# Substitutions across the interface of a minibinder with a Paenibacillus transglycosylase

Target, a Paenibacillus transglycosylase or possibly one domain of it: MKVKCNSCKRDFRVENIRTEDMENGVERTLFSCPFCRREYTGFYTDDSIRSLQKKIQKAVAKLGNDNYDQKVLKKRIAKLQQKIKGEIDALKARMEPADSERRNSE

Starting binder, 70 residues: QLTPEEAFRENMEKMYKILEKIAEEKSSGGNFSEEVSEELKEISSDESKAFLKHFFKGPELYKKLKKLLN

Structure prediction before any mutation:
Amino acid sequence: MKVKCNSCKRDFRVENIRTEDMENGVERTLFSCPFCRREYTGFYTDDSIRSLQKKIQKAVAKLGNDNYDQKVLKKRIAKLQQKIKGEIDALKARMEPADSERRNSE
Amino acid sequence: QLTPEEAFRENMEKMYKILEKIAEEKSSGGNFSEEVSEELKEISSDESKAFLKHFFKGPELYKKLKKLLN
Repeated sequence: MKVKCNSCKRDFRVENIRTEDMENGVERTLFSCPFCRREYTGFYTDDSIRSLQKKIQKAVAKLGNDNYDQKVLKKRIAKLQQKIKGEIDALKARMEPADSERRNSE
Repeated sequence: QLTPEEAFRENMEKMYKILEKIAEEKSSGGNFSEEVSEELKEISSDESKAFLKHFFKGPELYKKLKKLLN
């Protein structure tokens, strides 16, 4: 994926995606502009999100295995994706309130 | 023109859609389409690998998707 850096305006490819441990069991997934080193957060995870990630991985491992009802697996994967998306969005809002808190303070 | 953060989020949505397509194809007993394989390649194979590794915590989902595509 090729993007334009907000700070230095140079184009770069999103590579070397990495994680940082933060407090309270939160992990931050990020990448950097290789020219000016500005950081970009992709998402944060916590223990709940990571548990959902493992559940998706287990469900995908069962795809194509006739011992498991494939229609039920499809529905379960869709539900897990919706839940992960919601929890990732909520966690990011908690970790980055400055972007969402601009005129509501007093 | 998307910011780097918005572009990353667009990739998240593409990966959700790819996973849904894989689940649909496997749940109906079909073989993986070349469409699914091409969609992964169009997101960039390196970025797709890194995204799945980090987005779903570790490379397990990427390894499973790669296995299912073969």

The site spanned two regions of the target. Its N-terminus and strands presented M1, V3, I17, F31, Y40 and F43, while its helices presented I56, V60, I77 and I88 among lysines and glutamines. Binder helix 1 ran across both regions, helix 3 lay near target I17 and Q53, and helix 4 faced target V60 and A61.

All structures and binding changes came from a structure prediction model, not from laboratory measurement. Each round introduced substitutions into the baseline, the best binder up to that point, and was compared with it.

## The centre of the site

Round 1 introduced F55L and E60G, which were predicted to improve binding. Leucine 55 kept the contact with target F43 and the backbone hydrogen bond to target Q53, but no longer reached target I88. Binder M12 now met both F43 and I88, suggesting that the smaller side chain made room for it. Position 60 had no persistent contact in either form. Both substitutions entered the baseline.

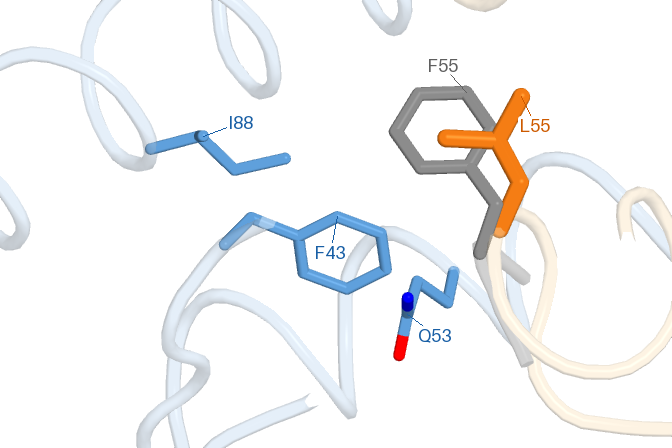
F55L near target F43, Q53 and I88, with the old side chain gray, the new one orange and target residues blue, as in every close-up. These views use one predicted model apiece and draw its polar contacts as dashes; the description keeps to bonds found in a majority of the models.

In round 2, E13F and L61M raised predicted affinity and were carried forward. Position 13 exchanged a salt bridge to target K85 for packing against that lysine, whose long aliphatic stem can support a ring. Leucine 61 had reached only target V60, whereas the longer, flexible methionine also met I56 and Q57. Added nonpolar contact at either position could account for the gain.

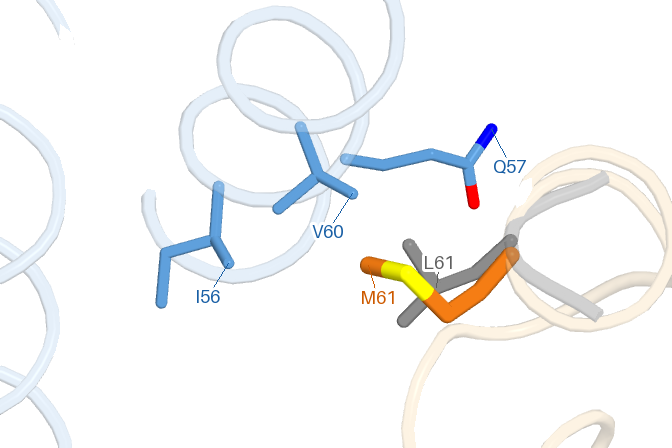
L61M with target I56, Q57 and V60.

## Helix 1 and its neighbours

With E5R and F8P in round 3, predicted affinity fell sharply, and the baseline stood. Arginine 5 formed a salt bridge with target E96 but approached the like-charged K92. Proline 8 retained most of the phenylalanine's partners, including target M1, F31 and F43, but lost V14. Proline lacks a backbone NH and offers little surface, so it may have both strained helix 1 and underfilled this hydrophobic patch.

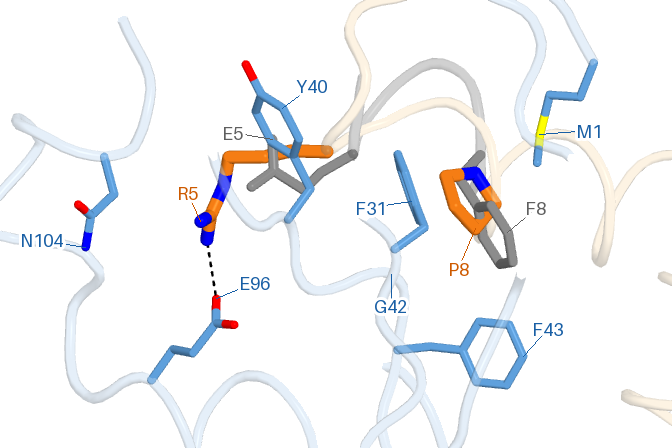
F8P and E5R with target M1, F31, Y40, G42, F43, E96 and N104.

Round 4, F13E with S27K, ranked lower and was discarded. The reversion at 13 restored the salt bridge to target K85 in place of the ring's packing. Serine 27 had nestled against target Q70, K71 and K74, but lysine made no lasting contact, plausibly because a long cation suited these positive neighbours poorly.

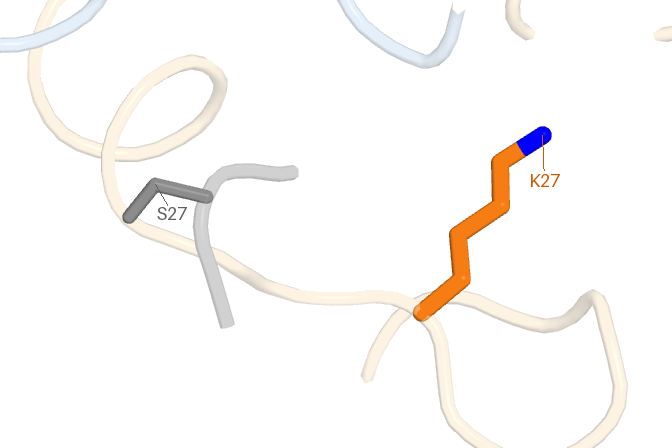
S27K, with the old binder laid onto the new pose and no target residue close enough to be drawn.

Round 5 combined F8L, Y16H, S27P and K57R, and the design was far less likely to bind, by the model. It could not be placed reliably on the target, so new contacts could not be read. The substitutions had altered the ring on the strand patch, the tyrosine along target Q81, I84 and K85, the serine beside target K74 and the lysine paired with target E27. None could be singled out, and none was kept.

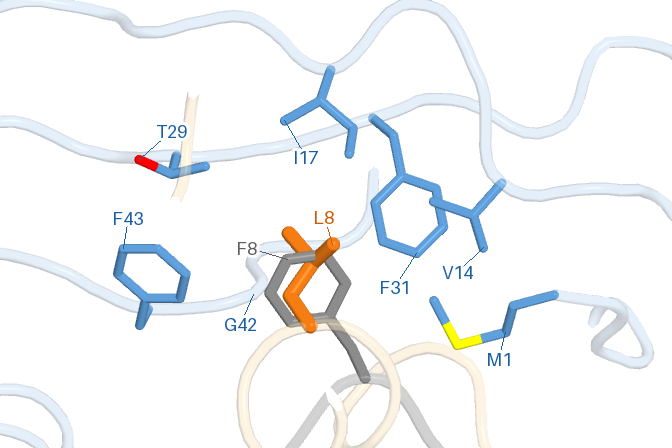
F8L with target M1, V14, I17, T29, F31, G42 and F43.

Y16L and E47D, in round 6, left predicted affinity about level, and the baseline was retained. Leucine 16 lost target I84 but preserved the contacts with Q81 and K85, including the backbone hydrogen bond to Q81. The shorter aspartate 47 dropped the salt bridge to target R13. Neither the tyrosine ring nor that bridge appeared essential.

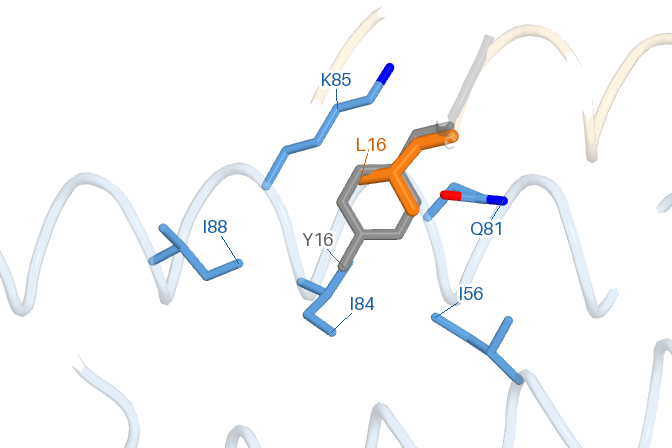
Y16L with target I56, Q81, I84, K85 and I88.

## Helices 3 and 4

Round 7 tested Y16L, H54F, G60E and K64I, a set predicted to impair binding and not adopted. Phenylalanine 54 lay against target I17, R18 and T29 but could not supply the histidine's hydrogen bond to the I17 backbone, a possible cause of the decline. Leucine 16 again lost target I84, position 60 still only grazed target Q57, and isoleucine 64 added target V60 to its contact with A61.

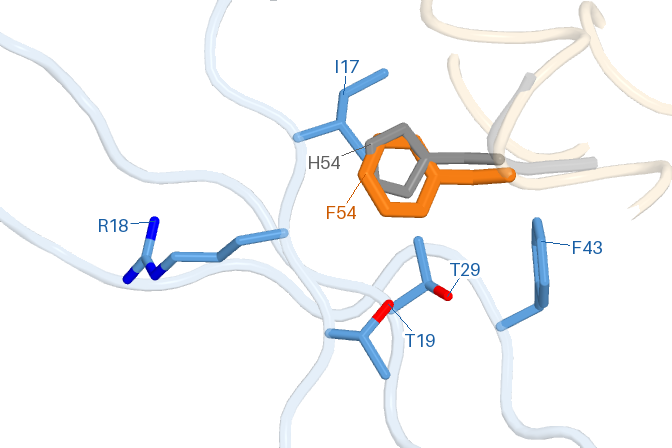
H54F with target I17, R18, T19, T29 and F43.

Predicted affinity was much lower with M12Y and K64Y in round 8, so both were dropped. Tyrosine 12 kept target F43 and I88 and added a hydrogen bond to Q53, while tyrosine 64 met only target A61, as lysine had. Binder Y16, however, lost its hold on target Q81, I84 and K85. The bulkier ring one helical turn away at 12 may have displaced it.

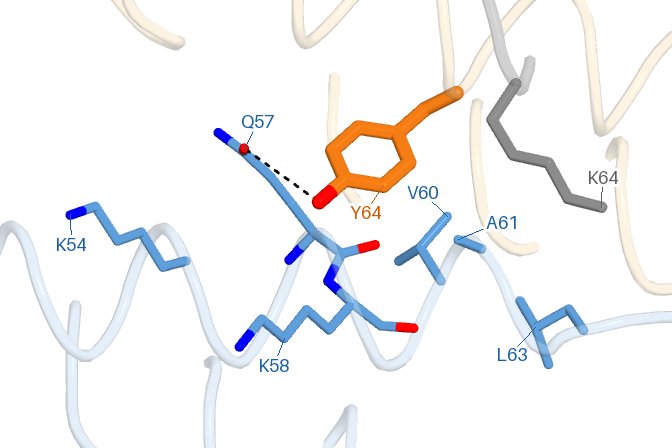
K64Y with target K54, Q57, K58, V60, A61 and L63.

The round 9 pair, K17G and F56V, ranked far lower and was rejected. Lysine 17 had only brushed target Q81, although glycine could have loosened helix 1. Valine 56 was apparently too short to replace the phenylalanine against target I56, and binder M61 lost that partner too.

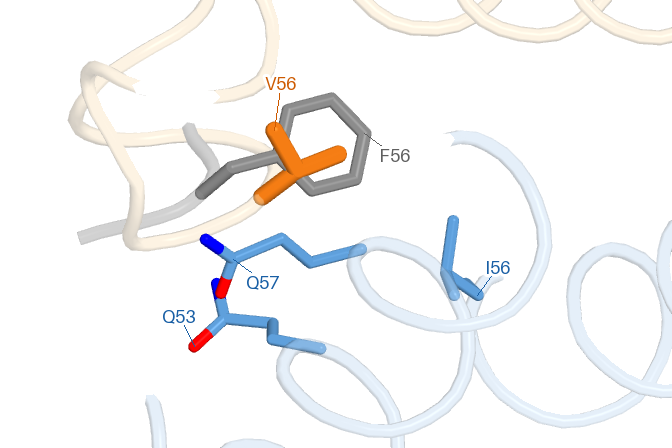
F56V with target Q53, I56 and Q57.

Round 10 brought K26V, E47D, A50E and K64I, which together ranked higher and became the baseline. Valine 26 kept target L63, traded G64 for Q70 and removed a positive charge near a lysine-rich helix. Isoleucine 64 extended from target A61 to Q57 and V60. Aspartate 47 held the bridge to target R13 this time, and position 50 remained marginal. Better nonpolar packing was a plausible explanation, but K64I had also appeared in round 7 and could not be credited alone.

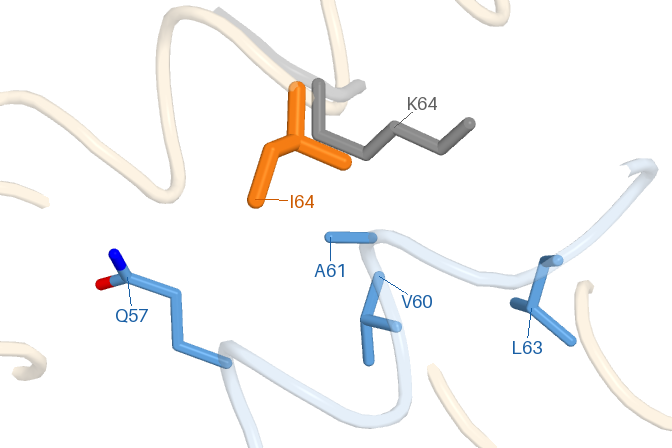
K64I with target Q57, V60, A61 and L63.

L19I and M61E lowered predicted affinity in round 11 and were not retained. Position 19 touched the target only lightly in either form. Glutamate 61 kept target Q57 but lost I56 and V60, consistent with a carboxylate being a poor partner for hydrocarbon side chains.

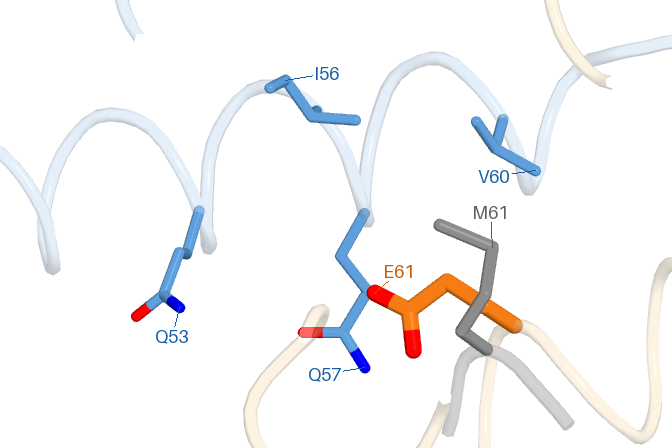
M61E with target Q53, I56, Q57 and V60.

## The rim and the hydrophobic patches

In round 12, E5Q, V26L, E50L and L55H made binding less likely, by the model, and the baseline stayed. Glutamine 5 relieved a like-charge approach to target E96 but lost the hydrogen bond to the T41 backbone, and leucine 26 lost target Q70. Leucine 50 gained target E15 and histidine 55 gained target F43. These mixed changes did not identify a cause.

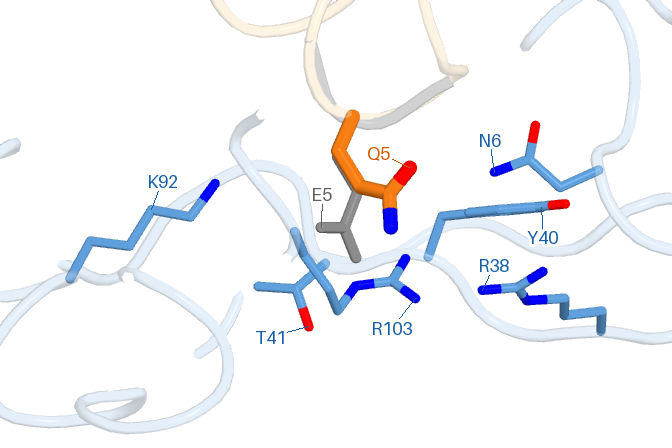
E5Q with target N6, R38, Y40, T41, K92 and R103.

Round 13, R9K with E20L, ranked about the same and was not carried forward. Lysine 9 preserved the salt bridge to target D89, suggesting that either cation served. Leucine 20 settled against target K74 and A78, where glutamate had made little contact, but binder S27 lost K74.

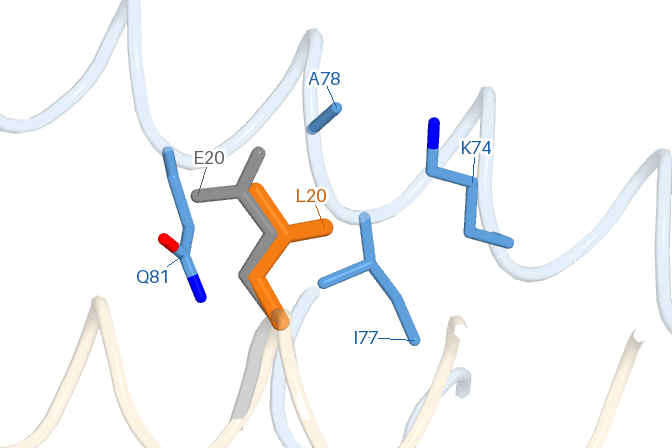
E20L with target K74, I77, A78 and Q81.

L19T and I64R, in round 14, were predicted to impair binding severely and were set aside. Threonine 19 contacted target Q81. Arginine 64 lost target Q57, kept V60 and A61, and hydrogen-bonded to the L63 backbone. The contacts did not explain so large a drop, although both substitutions made a hydrophobic position polar, and threonine is a weaker helix former than leucine.

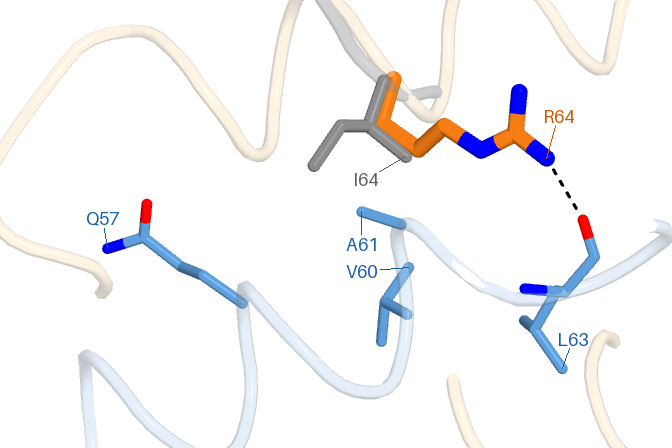
I64R with target Q57, V60, A61 and L63.

Round 15 paired P4D with F56Q and ranked far lower, leaving the baseline unchanged. The model found no dependable placement for this binder. Proline 4 had rested on target V3, F31 and Y40, and phenylalanine 56 on target Q53 and I56, so polar replacements may have weakened both regions at once.

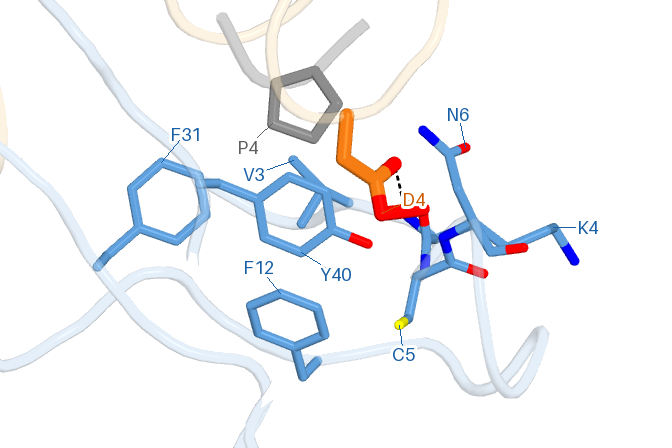
P4D with target V3, K4, C5, N6, F12, F31 and Y40.

Predicted affinity fell steeply with P4N and L19Y in round 16, and neither was kept. Asparagine 4 retained the proline's partners and added hydrogen bonds to target Y40 and the K4 backbone, while tyrosine 19 reached target V60. Binder E5 lost its bond to target T41, and binder Y16 lost target K85. The new hydrogen bonds may not have repaid the cost of burying a polar group or fitting a larger ring.

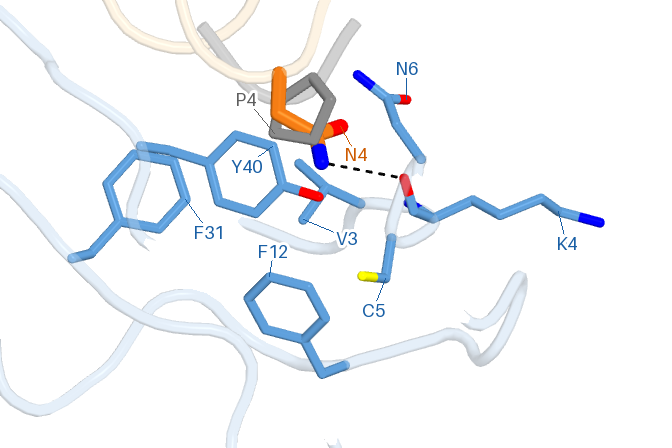
P4N with target V3, K4, C5, N6, F12, F31 and Y40.

In round 17, F13D and F56S gave a much lower predicted affinity and were discarded. Aspartate 13 only skimmed target K85, where phenylalanine had covered both K85 and D89, and it put a negative charge near the latter. Serine 56 no longer held target Q53 or I56. As in rounds 9 and 15, the decline accompanied removal of the ring at 56, though always alongside another substitution.

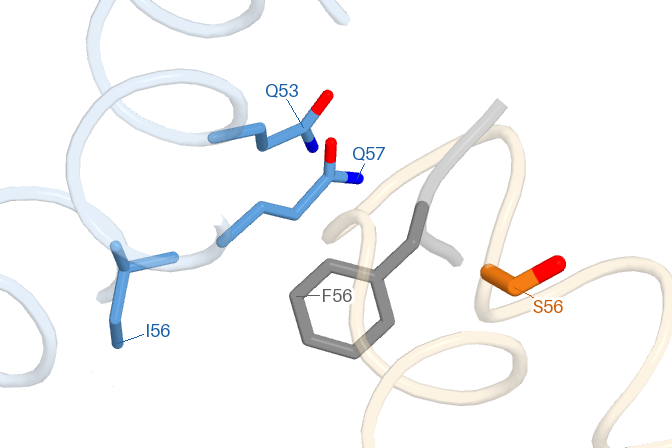
F56S with target Q53, I56 and Q57.

## The interface as a whole

The best design came from round 10 and carried E13F, K26V, E47D, A50E, F55L, E60G, L61M and K64I. It ranked far higher than the start, with a confidently predicted interface.

Final binder: QLTPEEAFRENMFKMYKILEKIAEEVSSGGNFSEEVSEELKEISSDDSKEFLKHLFKGPGMYKILKKLLN

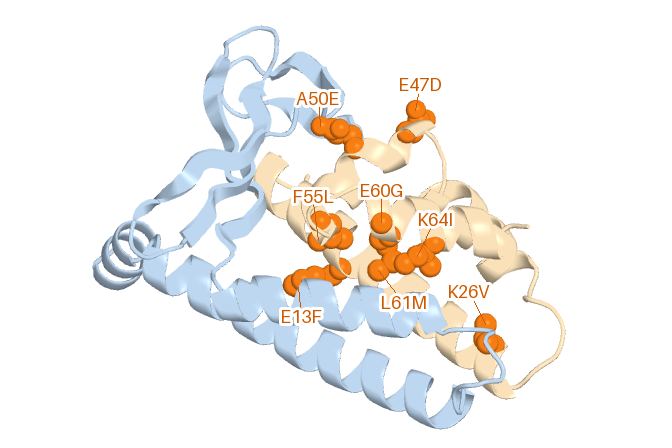
The whole final complex, with the target pale blue, the binder pale orange and side chains that differ from the start as orange spheres.

Because substitutions always came in groups, preferences at single positions remained inferences. The predictions favored nonpolar coverage of both target regions. On the strands, this meant binder P4 against target V3, F31 and Y40, an aromatic at 8 over target M1, F31 and F43, and a flexible methionine at 12 between target F43 and I88. On the helices, it meant binder F13 along target K85, F56 against target I56, M61 and I64 around target V60, and compact residues at 26 and 27 near target Q70.

The favored designs also kept polar links from binder H54 to the target I17 backbone, from a cation at 9 to target D89, and from binder K57 to target E27. Leucine appeared tolerated at binder positions 16 and 20. The predictions argued against proline or glycine within helix 1, small or polar residues at 56, polar residues at 4, charge at 61, lysine at 27, arginine at 64 and bulky rings at 12 or 19. New hydrogen bonds and salt bridges did not rescue designs that disturbed this packing.